Designing a nanobody against coactosin-like protein

Coactosin-like protein is a small actin-binding protein of the ADF-homology family. The binder was a nanobody of 113 residues, numbered here sequentially along the chain rather than by an antibody scheme.

Target sequence: MVAVDRDGLFSAYEAVRDDKTEEEWALFGYDDSNTVVHLKSGSQYDDFLTELKDEERCYAYLRIQSGDELSKRAKFVFVAWIGENVSGMKKAKVGTDKSSVKAVLKNFAIEISTGEKHELELEEVRAAVRKAGGANYGTGQ

Starting nanobody sequence: DVQLVESGGGLVQPGGSLRLSCAASESLFKGYNMAWYRQGPGEQRELVAVIYSNGLTKYADSVKGRFTISRDNAKNMVYLLMSNLRPEDTAVYYCNRYARGPWGQGTQVTVSS

Predicted structure:
């Protein structure tokens, strides 16, 4: 299993979930030792999108405002970003590593795995959250 | 146009102290975890200390109890207070975002009698 900086991940995750913080998203990635660590948090969605590089793999936890009649509260999204230029070995490793990341970032409505920024445009993510909104989700036990 | 500028290095005797500073543009600082790294002669760059955006800190075992990392979010500054310096601490010290590049020129710290 991949090494994970659990305290750093959990602290950032809690901040995104907390209605009282400004943090709307958190980005996580691999350090030099291949440990998954918290990289950055922010409040502006476009800033999150600028962090996604074709040469990198990373994970994100997003706070998304839902306009659904049944789910007018914030919804949370787990993202596995696999840049187009990432090696096949690193791409495959994301598939196994994300279970260790989701063990810390447990509560989310949907998961999006992509290397295409247009799939992560805010309106697309809101639509995906809305389509999933009839079911209760988490890390999916 | 985006910059990280390290300063405060110098020559110091064993047992002495130095305070390193890192000035960052807002685009490199806001929301990021920040770190100090060092690279000694003939060595690979190594992590020295991390300060998370929420103020949590982590240290390499080799510097625990001697070094203190801090940040000033209002000024976009990161600091490394180095105490009880040893010859083994001689290195070029770099500031950066944790787990991110690219790298600046660093600041030289030399610990010698």
């Amino acid at each position: 299993m991949v090494a994970v900086d659990r305290d750093g991940l959990f602290s950032a995750y809690e901040a995104v979930r907390d209605d009282k913080t400004e943090e709307e998203w958190a980005l996580f990635g691999y350090d030099d030792s291949n440990t998954v660590v918290h990289l950055k948090s922010g409040s502006q969605y476009d800033d999150f999108l600028t962090e996604l590089k074709d040469e990198e793999r990373c994970y994100a936890y997003l706070r998304i405002q839902s306009g659904d009649e049944l789910s007018k509260r914030a919804k949370f999204v787990f993202v596995a970003w696999i840049g187009e230029n990432v090696s096949g070995m690193k791409k495959a490793k994301v598939g196994t590593d994300k279970s260790s990341v989701k063990a810390v970032l447990k509560n989310f409505a949907i998961e999006i795995s992509t290397g295409e920024k247009h799939e992560l445009e805010l309106e697309e993510v809101r639509a995906a959250v809305r389509k999933a909104g009839g079911a209760n989700y988490g890390t999916g036990q | 146009d985006v910059q990280l500028v390290e300063s405060g290095g110098g020559l110091v005797q064993p047992g002495g102290s130095l305070r390193l500073s890192c000035a960052a543009s807002e685009s490199l600082f806001k929301g990021y975890n920040m770190a100090w790294y060092r690279q000694g002669p003939g060595e690979q760059r190594e992590l020295v200390a991390v300060i998370y955006s929420n103020g949590l800190t982590k240290y390499a075992d080799s510097v625990k109890g001697r070094f203190t990392i801090s940040r000033d979010n209002a000024k976009n500054m990161v600091y490394l207070l180095m105490s009880n310096l040893r010859p083994e601490d001689t290195a070029v010290y770099y500031c950066n975002r944790y787990a991110r590049g690219p790298w600046g020129q660093g600041t030289q710290v030399t610990v010698s009698s």

The site on the target was built around strand residues, including Asp31 and the run from Val37 to Ser41. It also took in the helical residues Asp7, Gly8, Ser11 and Glu51 and the loop residues Asp5 and Glu23. All structures and outcomes below were computed, and none was measured in an assay.

1. The first round made the replacement Asn33Trp in CDR1. The starting nanobody had no reliable placement on the target, so Asn33 had no known partners. The result was a predicted loss, and the starting sequence was retained. The variant could not be placed with confidence either, leaving no contacts to explain the difference.

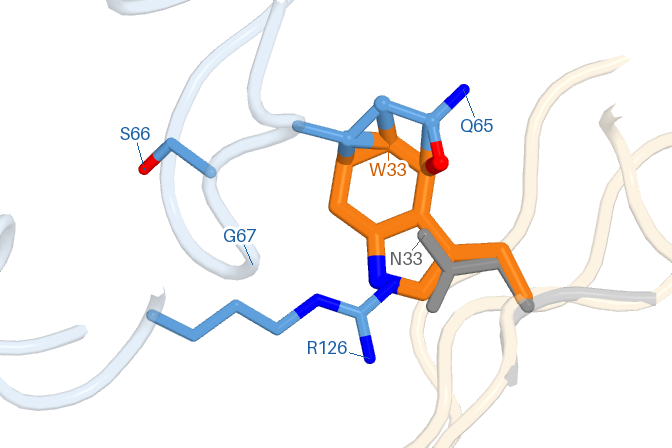
Asn33Trp near target Gln65, Ser66, Gly67 and Arg126, with the old binder laid onto the new pose; in the close-ups the old side chain is gray, the new one orange and the target's residues blue. Each close-up shows one of several predicted models, with close polar atoms joined by dashes; the text counts only contacts that most of the models share.

2. Gly31Asp/Arg100Tyr changed CDR1 and CDR3 of the starting sequence, where neither old residue had a definable contact. The pair was predicted to stabilize the complex and became the best design so far. The nanobody now took up a well-defined position, with Tyr100 lying against target Leu39 and the binder's Asp31 just grazing target Lys40. An aromatic ring is a more natural partner for leucine than a charged arginine is, which may have helped, although this round alone could not divide the credit.

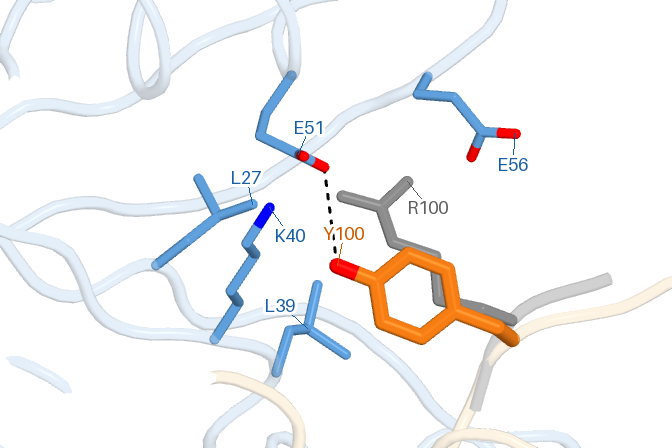
Arg100Tyr with target Leu27, Leu39, Lys40, Glu51 and Glu56.

3. Tyr52Met/Leu56Ala altered CDR2. Tyr52 had hydrogen-bonded to target Asp5 and rested on Gly8, while Leu56 had brushed Asp7 and Ser11. A large predicted loss followed, and the pair was discarded. The variant had no dependable binding mode. Methionine lacks the hydroxyl that could bond to Asp5, and alanine has little reach, so either replacement might have loosened the hold on the target's helix.

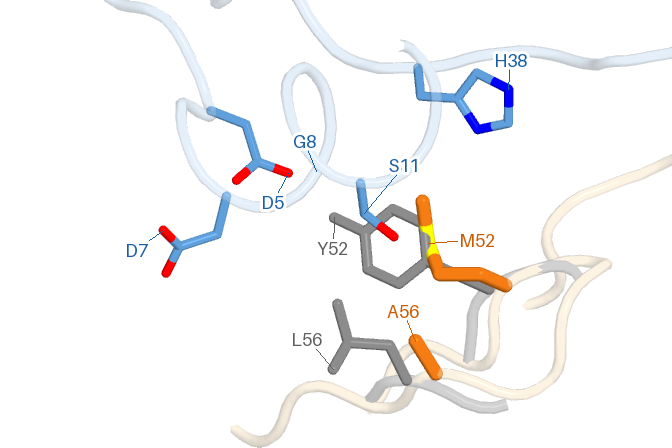
Tyr52Met/Leu56Ala with target Asp5, Asp7, Gly8, Ser11 and His38.

4. Ala99Ser/Tyr100Trp changed adjacent CDR3 residues, which had packed against target Asp31 and Leu39, respectively. Together they were predicted to destabilize the complex greatly, and neither was kept. The nanobody's position became uncertain. The larger indole may have fitted poorly beside Leu39, or the added hydroxyl may have disturbed the close approach to target Asp31.

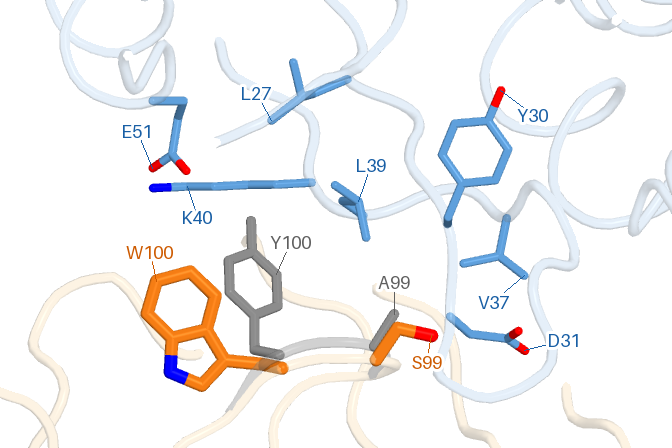
Ala99Ser/Tyr100Trp laid onto the earlier design's pose, with target Tyr30, Asp31, Leu39 and Glu51 among the residues drawn.

5. Tyr52Asp was tried alone, removing the side chain that bonded to target Asp5 and covered Gly8. This produced a large predicted loss, so Tyr52 stayed. No trustworthy model of the complex emerged. Aspartate is short and cannot ordinarily donate a side-chain hydrogen bond, and its negative charge was probably unwelcome near Asp5.

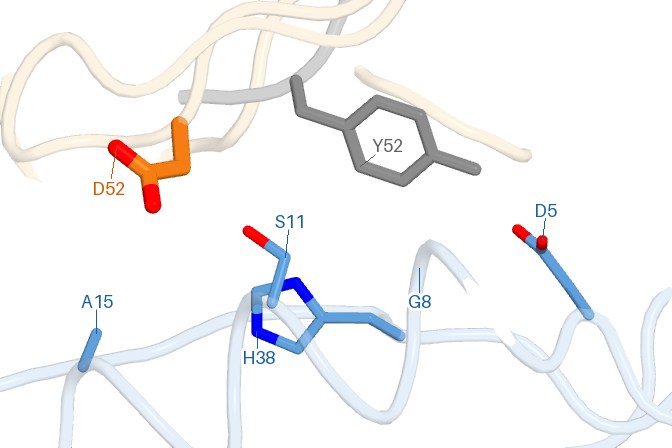
Tyr52Asp with target Asp5, Gly8, Ser11, Ala15 and His38.

6. Tyr32Trp/Tyr98Phe exchanged two tyrosines for other aromatic residues. Tyr32 in CDR1 had lain against target Lys40, and Tyr98 in CDR3 against Val37. The predicted loss was large, and both tyrosines were retained. The variant no longer settled in a definite orientation. Tryptophan might have been too bulky beside Lys40, but the effects of the two replacements could not be separated.

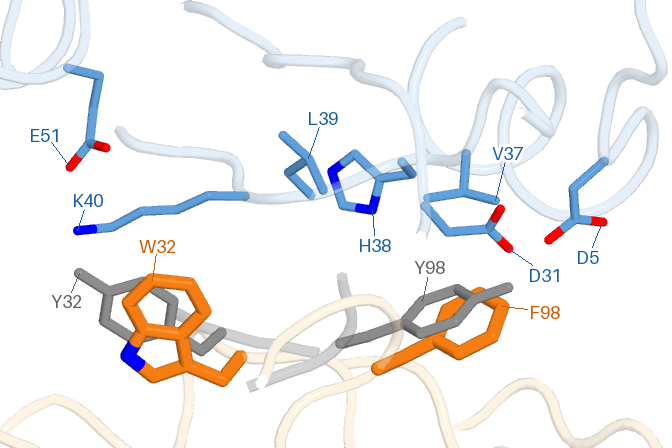
Tyr32Trp/Tyr98Phe with target Asp31, Val37, Lys40 and Glu51 among the residues drawn.

7. Leu56Asp/Tyr100Arg replaced the leucine that skimmed target Asp7 and Ser11 and the tyrosine that packed on Leu39. The combination was predicted to destabilize the complex severely and was dropped. As with the starting sequence, which also carried Arg100, the placement was unreliable. Giving up the ring against Leu39 was one plausible cause, and bringing a negative charge toward Asp7 was another.

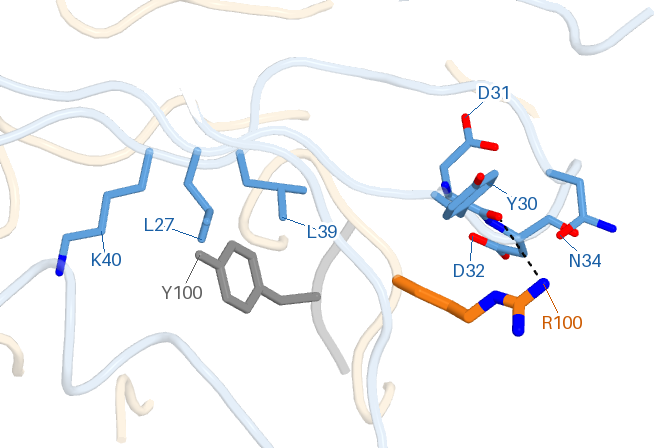
Tyr100Arg with target Tyr30, Asp31, Leu39 and Lys40 among the residues drawn.

8. Tyr98Met substituted a flexible, unbranched side chain for the ring on target Val37. It gave a large predicted loss, leaving the design from round 2 in place. No contacts could be assigned with confidence. Because methionine is itself hydrophobic, the difficulty may have lain in its shape or flexibility, in an interface that at this stage seemed easily disrupted.

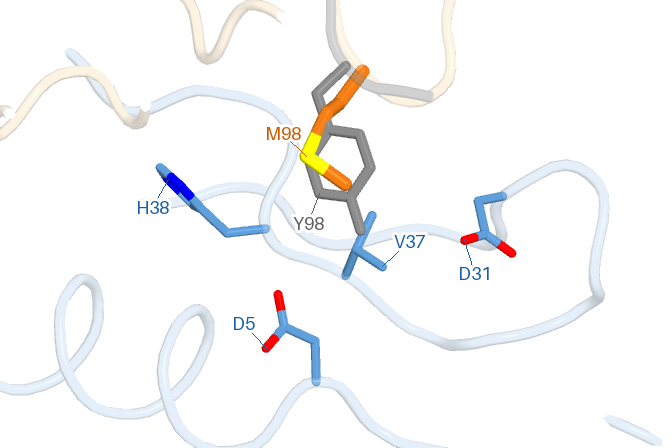
Tyr98Met laid onto the earlier design's pose, with target Asp5, Asp31, Val37 and His38.

9. Asp31Gly restored the binder's original CDR1 residue, removing an aspartate that made only glancing contact with target Lys40. The outcome was a predicted gain, and this became the best design so far. Gly31 formed a main-chain hydrogen bond with the backbone of target Ser41. Glycine's small size and conformational freedom probably let the loop sit comfortably against the strand. The design now differed from the start only by Arg100Tyr, showing that this replacement was sufficient for a predicted gain.

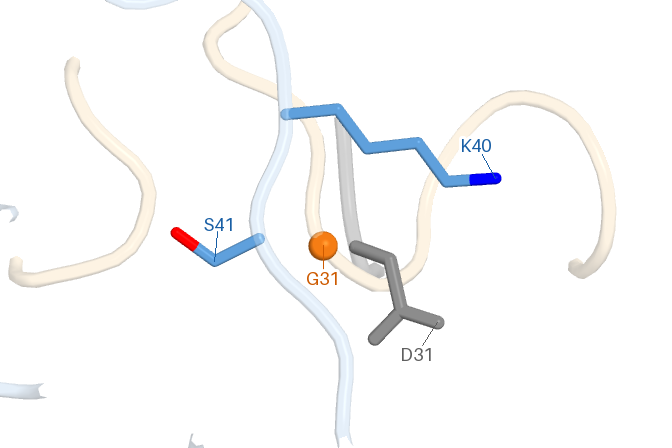
Asp31Gly with target Lys40 and Ser41.

10. Tyr32Val/Tyr52Arg removed a ring from each of CDR1 and CDR2. Tyr32 by now hydrogen-bonded to target Lys40 as well as packing on it, and Tyr52 still met Asp5 and Gly8. A large predicted loss ruled the pair out. The model no longer gave a credible arrangement of the two proteins. Valine could supply neither the reach nor the hydroxyl of Tyr32, and arginine, despite a charge complementary to Asp5, may have been too long for the space over Gly8.

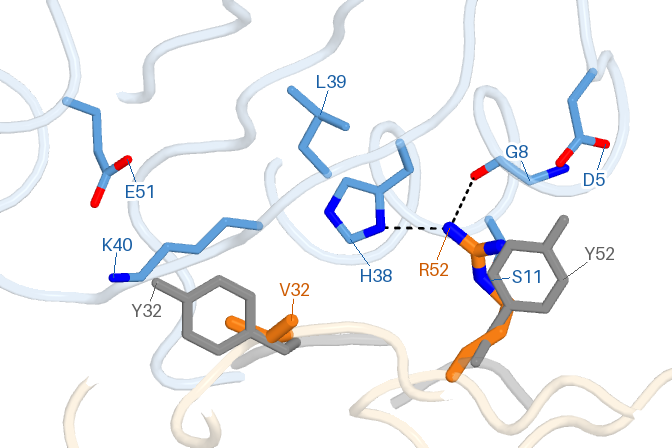
Tyr32Val/Tyr52Arg with target Asp5, Gly8, Lys40 and Glu51 among the residues drawn.

11. Gly31Thr/Asn33Gln enlarged two CDR1 residues. Gly31 had bonded to the backbone of target Ser41, and Asn33 to both the backbone and the side chain of His38. These replacements were predicted to destabilize the complex greatly and were not carried forward. The binding mode was again unresolved. A branched threonine or a longer amide could have pushed the loop off the strand, since backbone hydrogen bonds require a close approach.

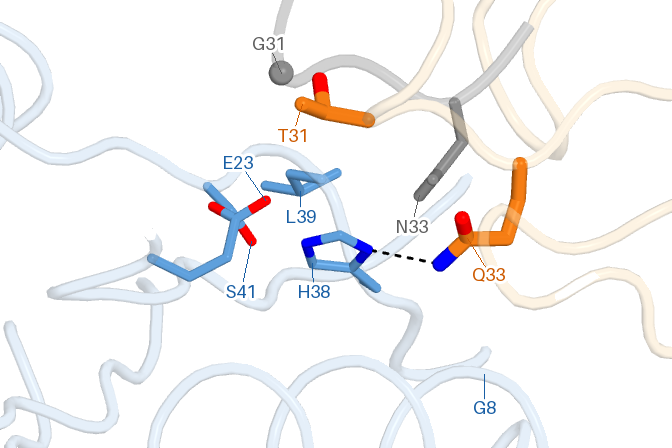
Gly31Thr/Asn33Gln with target His38, Leu39 and Ser41 among the residues drawn.

12. Ser53His changed a CDR2 residue that only just reached target Glu23. It brought a predicted gain and was adopted. His53 hydrogen-bonded to Glu23 and Ser41 and packed against Ala12 and His38. The imidazole apparently filled space that serine had left empty, while offering polar atoms suited to the acid and hydroxyl around it.

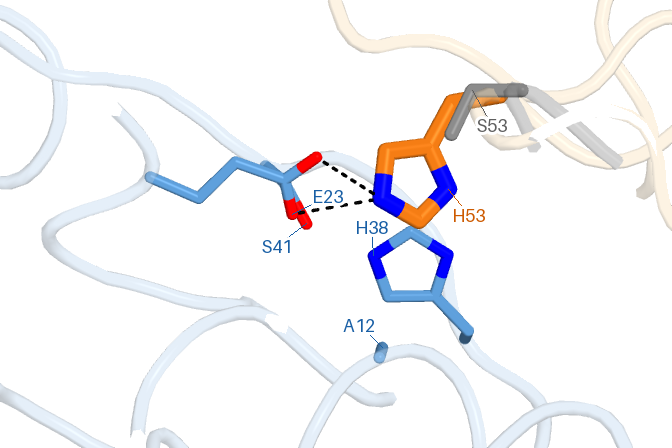
Ser53His with target Ala12, Glu23, His38 and Ser41.

13. Asn33Ser/Tyr52Gln replaced the asparagine bonded to target His38 and the tyrosine that engaged Asp5 and Gly8. The predicted gain was large, making this the best design so far. Ser33 kept a hydrogen bond to His38 and paired its backbone with that of Leu39. Gln52 gave up the bond to Asp5, bonded instead to the backbone of Gly8, and packed on Gly8 and His38. Elsewhere, Tyr32 gained a hydrogen bond to target Glu51 and Tyr98 one to target Asp31, while His53 left Ala12 and packed on Glu23. The smaller side chains may have let the whole nanobody seat more closely, though neither was tested alone. Position 52 evidently did not require a ring in this setting, and glutamine offered a neutral hydrogen-bond donor, which methionine, aspartate and arginine had not.

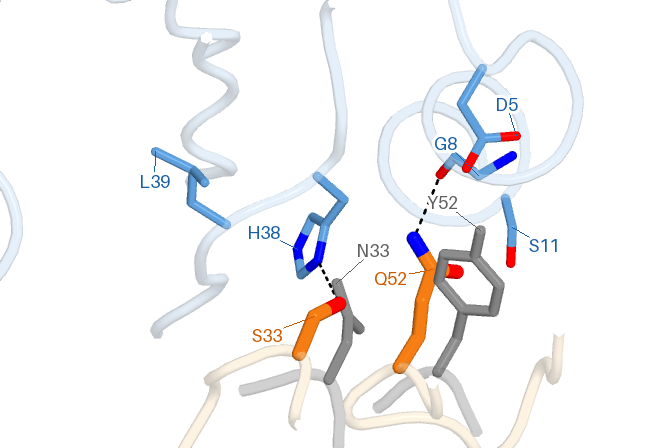
Asn33Ser/Tyr52Gln with target Asp5, Gly8, Ser11, His38 and Leu39.

14. Gly31Asp/Leu56Met changed the glycine paired with target Ser41 and the leucine that now rested on Asp7. This was predicted to destabilize the complex, and the design from round 13 stood. The binder's Asp31 preserved the backbone bond and packed on Lys40 and Ser41, while Met56 touched both Asp7 and Gly8. These added contacts did not explain the loss. Aspartate may have strained the loop, consistent with round 9, but methionine could also have contributed.

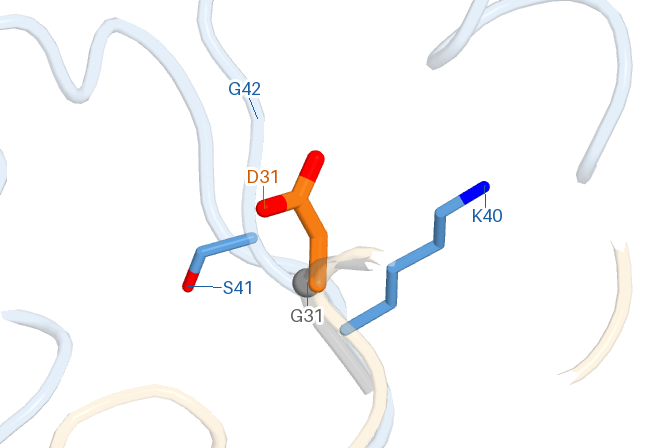
Gly31Asp with target Lys40, Ser41 and Gly42.

15. Tyr98Leu replaced the CDR3 tyrosine that packed on target Val37 and Asp31 and hydrogen-bonded to the latter. Predicted binding was essentially unchanged, and Tyr98 was kept. Leu98 maintained the contact with Val37 but lost those with target Asp31, which suggested that the hydrophobic contact mattered more. Leucine's branched shape may have suited Val37 better than methionine did in round 8, or the improved interface may simply have been more tolerant.

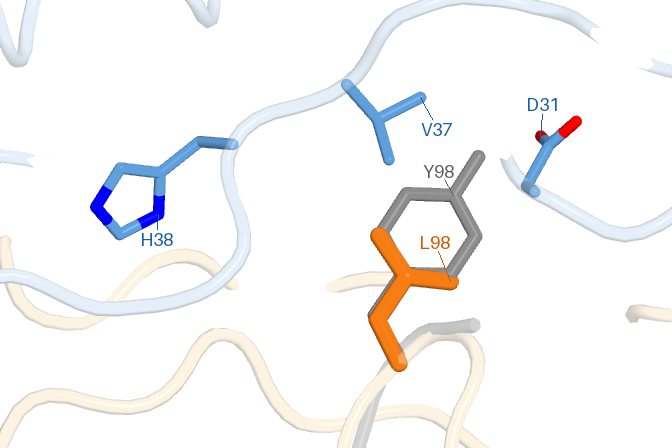
Tyr98Leu with target Asp31, Val37 and His38.

The best design overall was that of round 13, carrying Asn33Ser/Tyr52Gln/Ser53His/Arg100Tyr. It had a confidently modelled interface and represented a large predicted gain over the start.

Final nanobody sequence: DVQLVESGGGLVQPGGSLRLSCAASESLFKGYSMAWYRQGPGEQRELVAVIQHNGLTKYADSVKGRFTISRDNAKNMVYLLMSNLRPEDTAVYYCNRYAYGPWGQGTQVTVSS

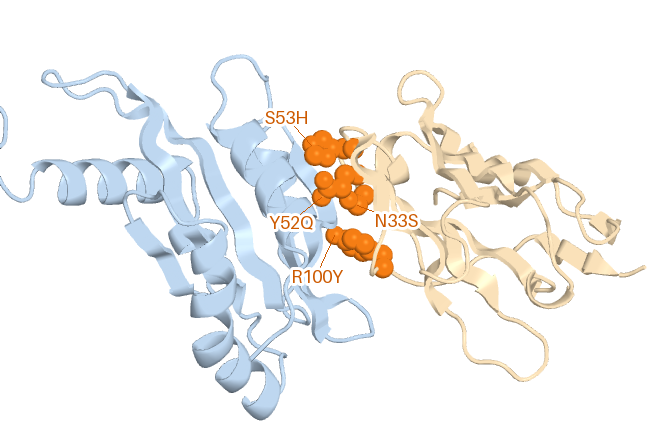
The whole final complex, with the target in pale blue, the binder in pale orange and the side chains that differ from the start as orange spheres.

For this target, the predictions favored a CDR1 lying close along the strand from His38 to Ser41. Small residues, Gly31 and Ser33, made backbone hydrogen bonds there, and Tyr32 between them lay on target Lys40 and bonded to Glu51. In CDR2 they favored polar side chains of moderate size: Gln52 against target Gly8 and His38, and His53 bridging Glu23 and Ser41. Leu56 rested on target Asp7. Asn54 bonded to target Ser11 and Lys58 formed a salt bridge with Asp5, although neither binder position was varied.

In CDR3 the predictions favored hydrophobic cover for the target's strand residues, with tyrosine or leucine at position 98 on Val37, and Tyr100 on Leu39, where it also bonded to Glu51. Ala99 sat against target Asp31. The clearest things to avoid were aspartate at binder positions 31 and 52, methionine at 98 and arginine at 100. Larger residues at positions 32 and 33, tryptophan at 100 and aspartate at 56 also accompanied predicted losses, though mostly in pairs that left the individual cause uncertain.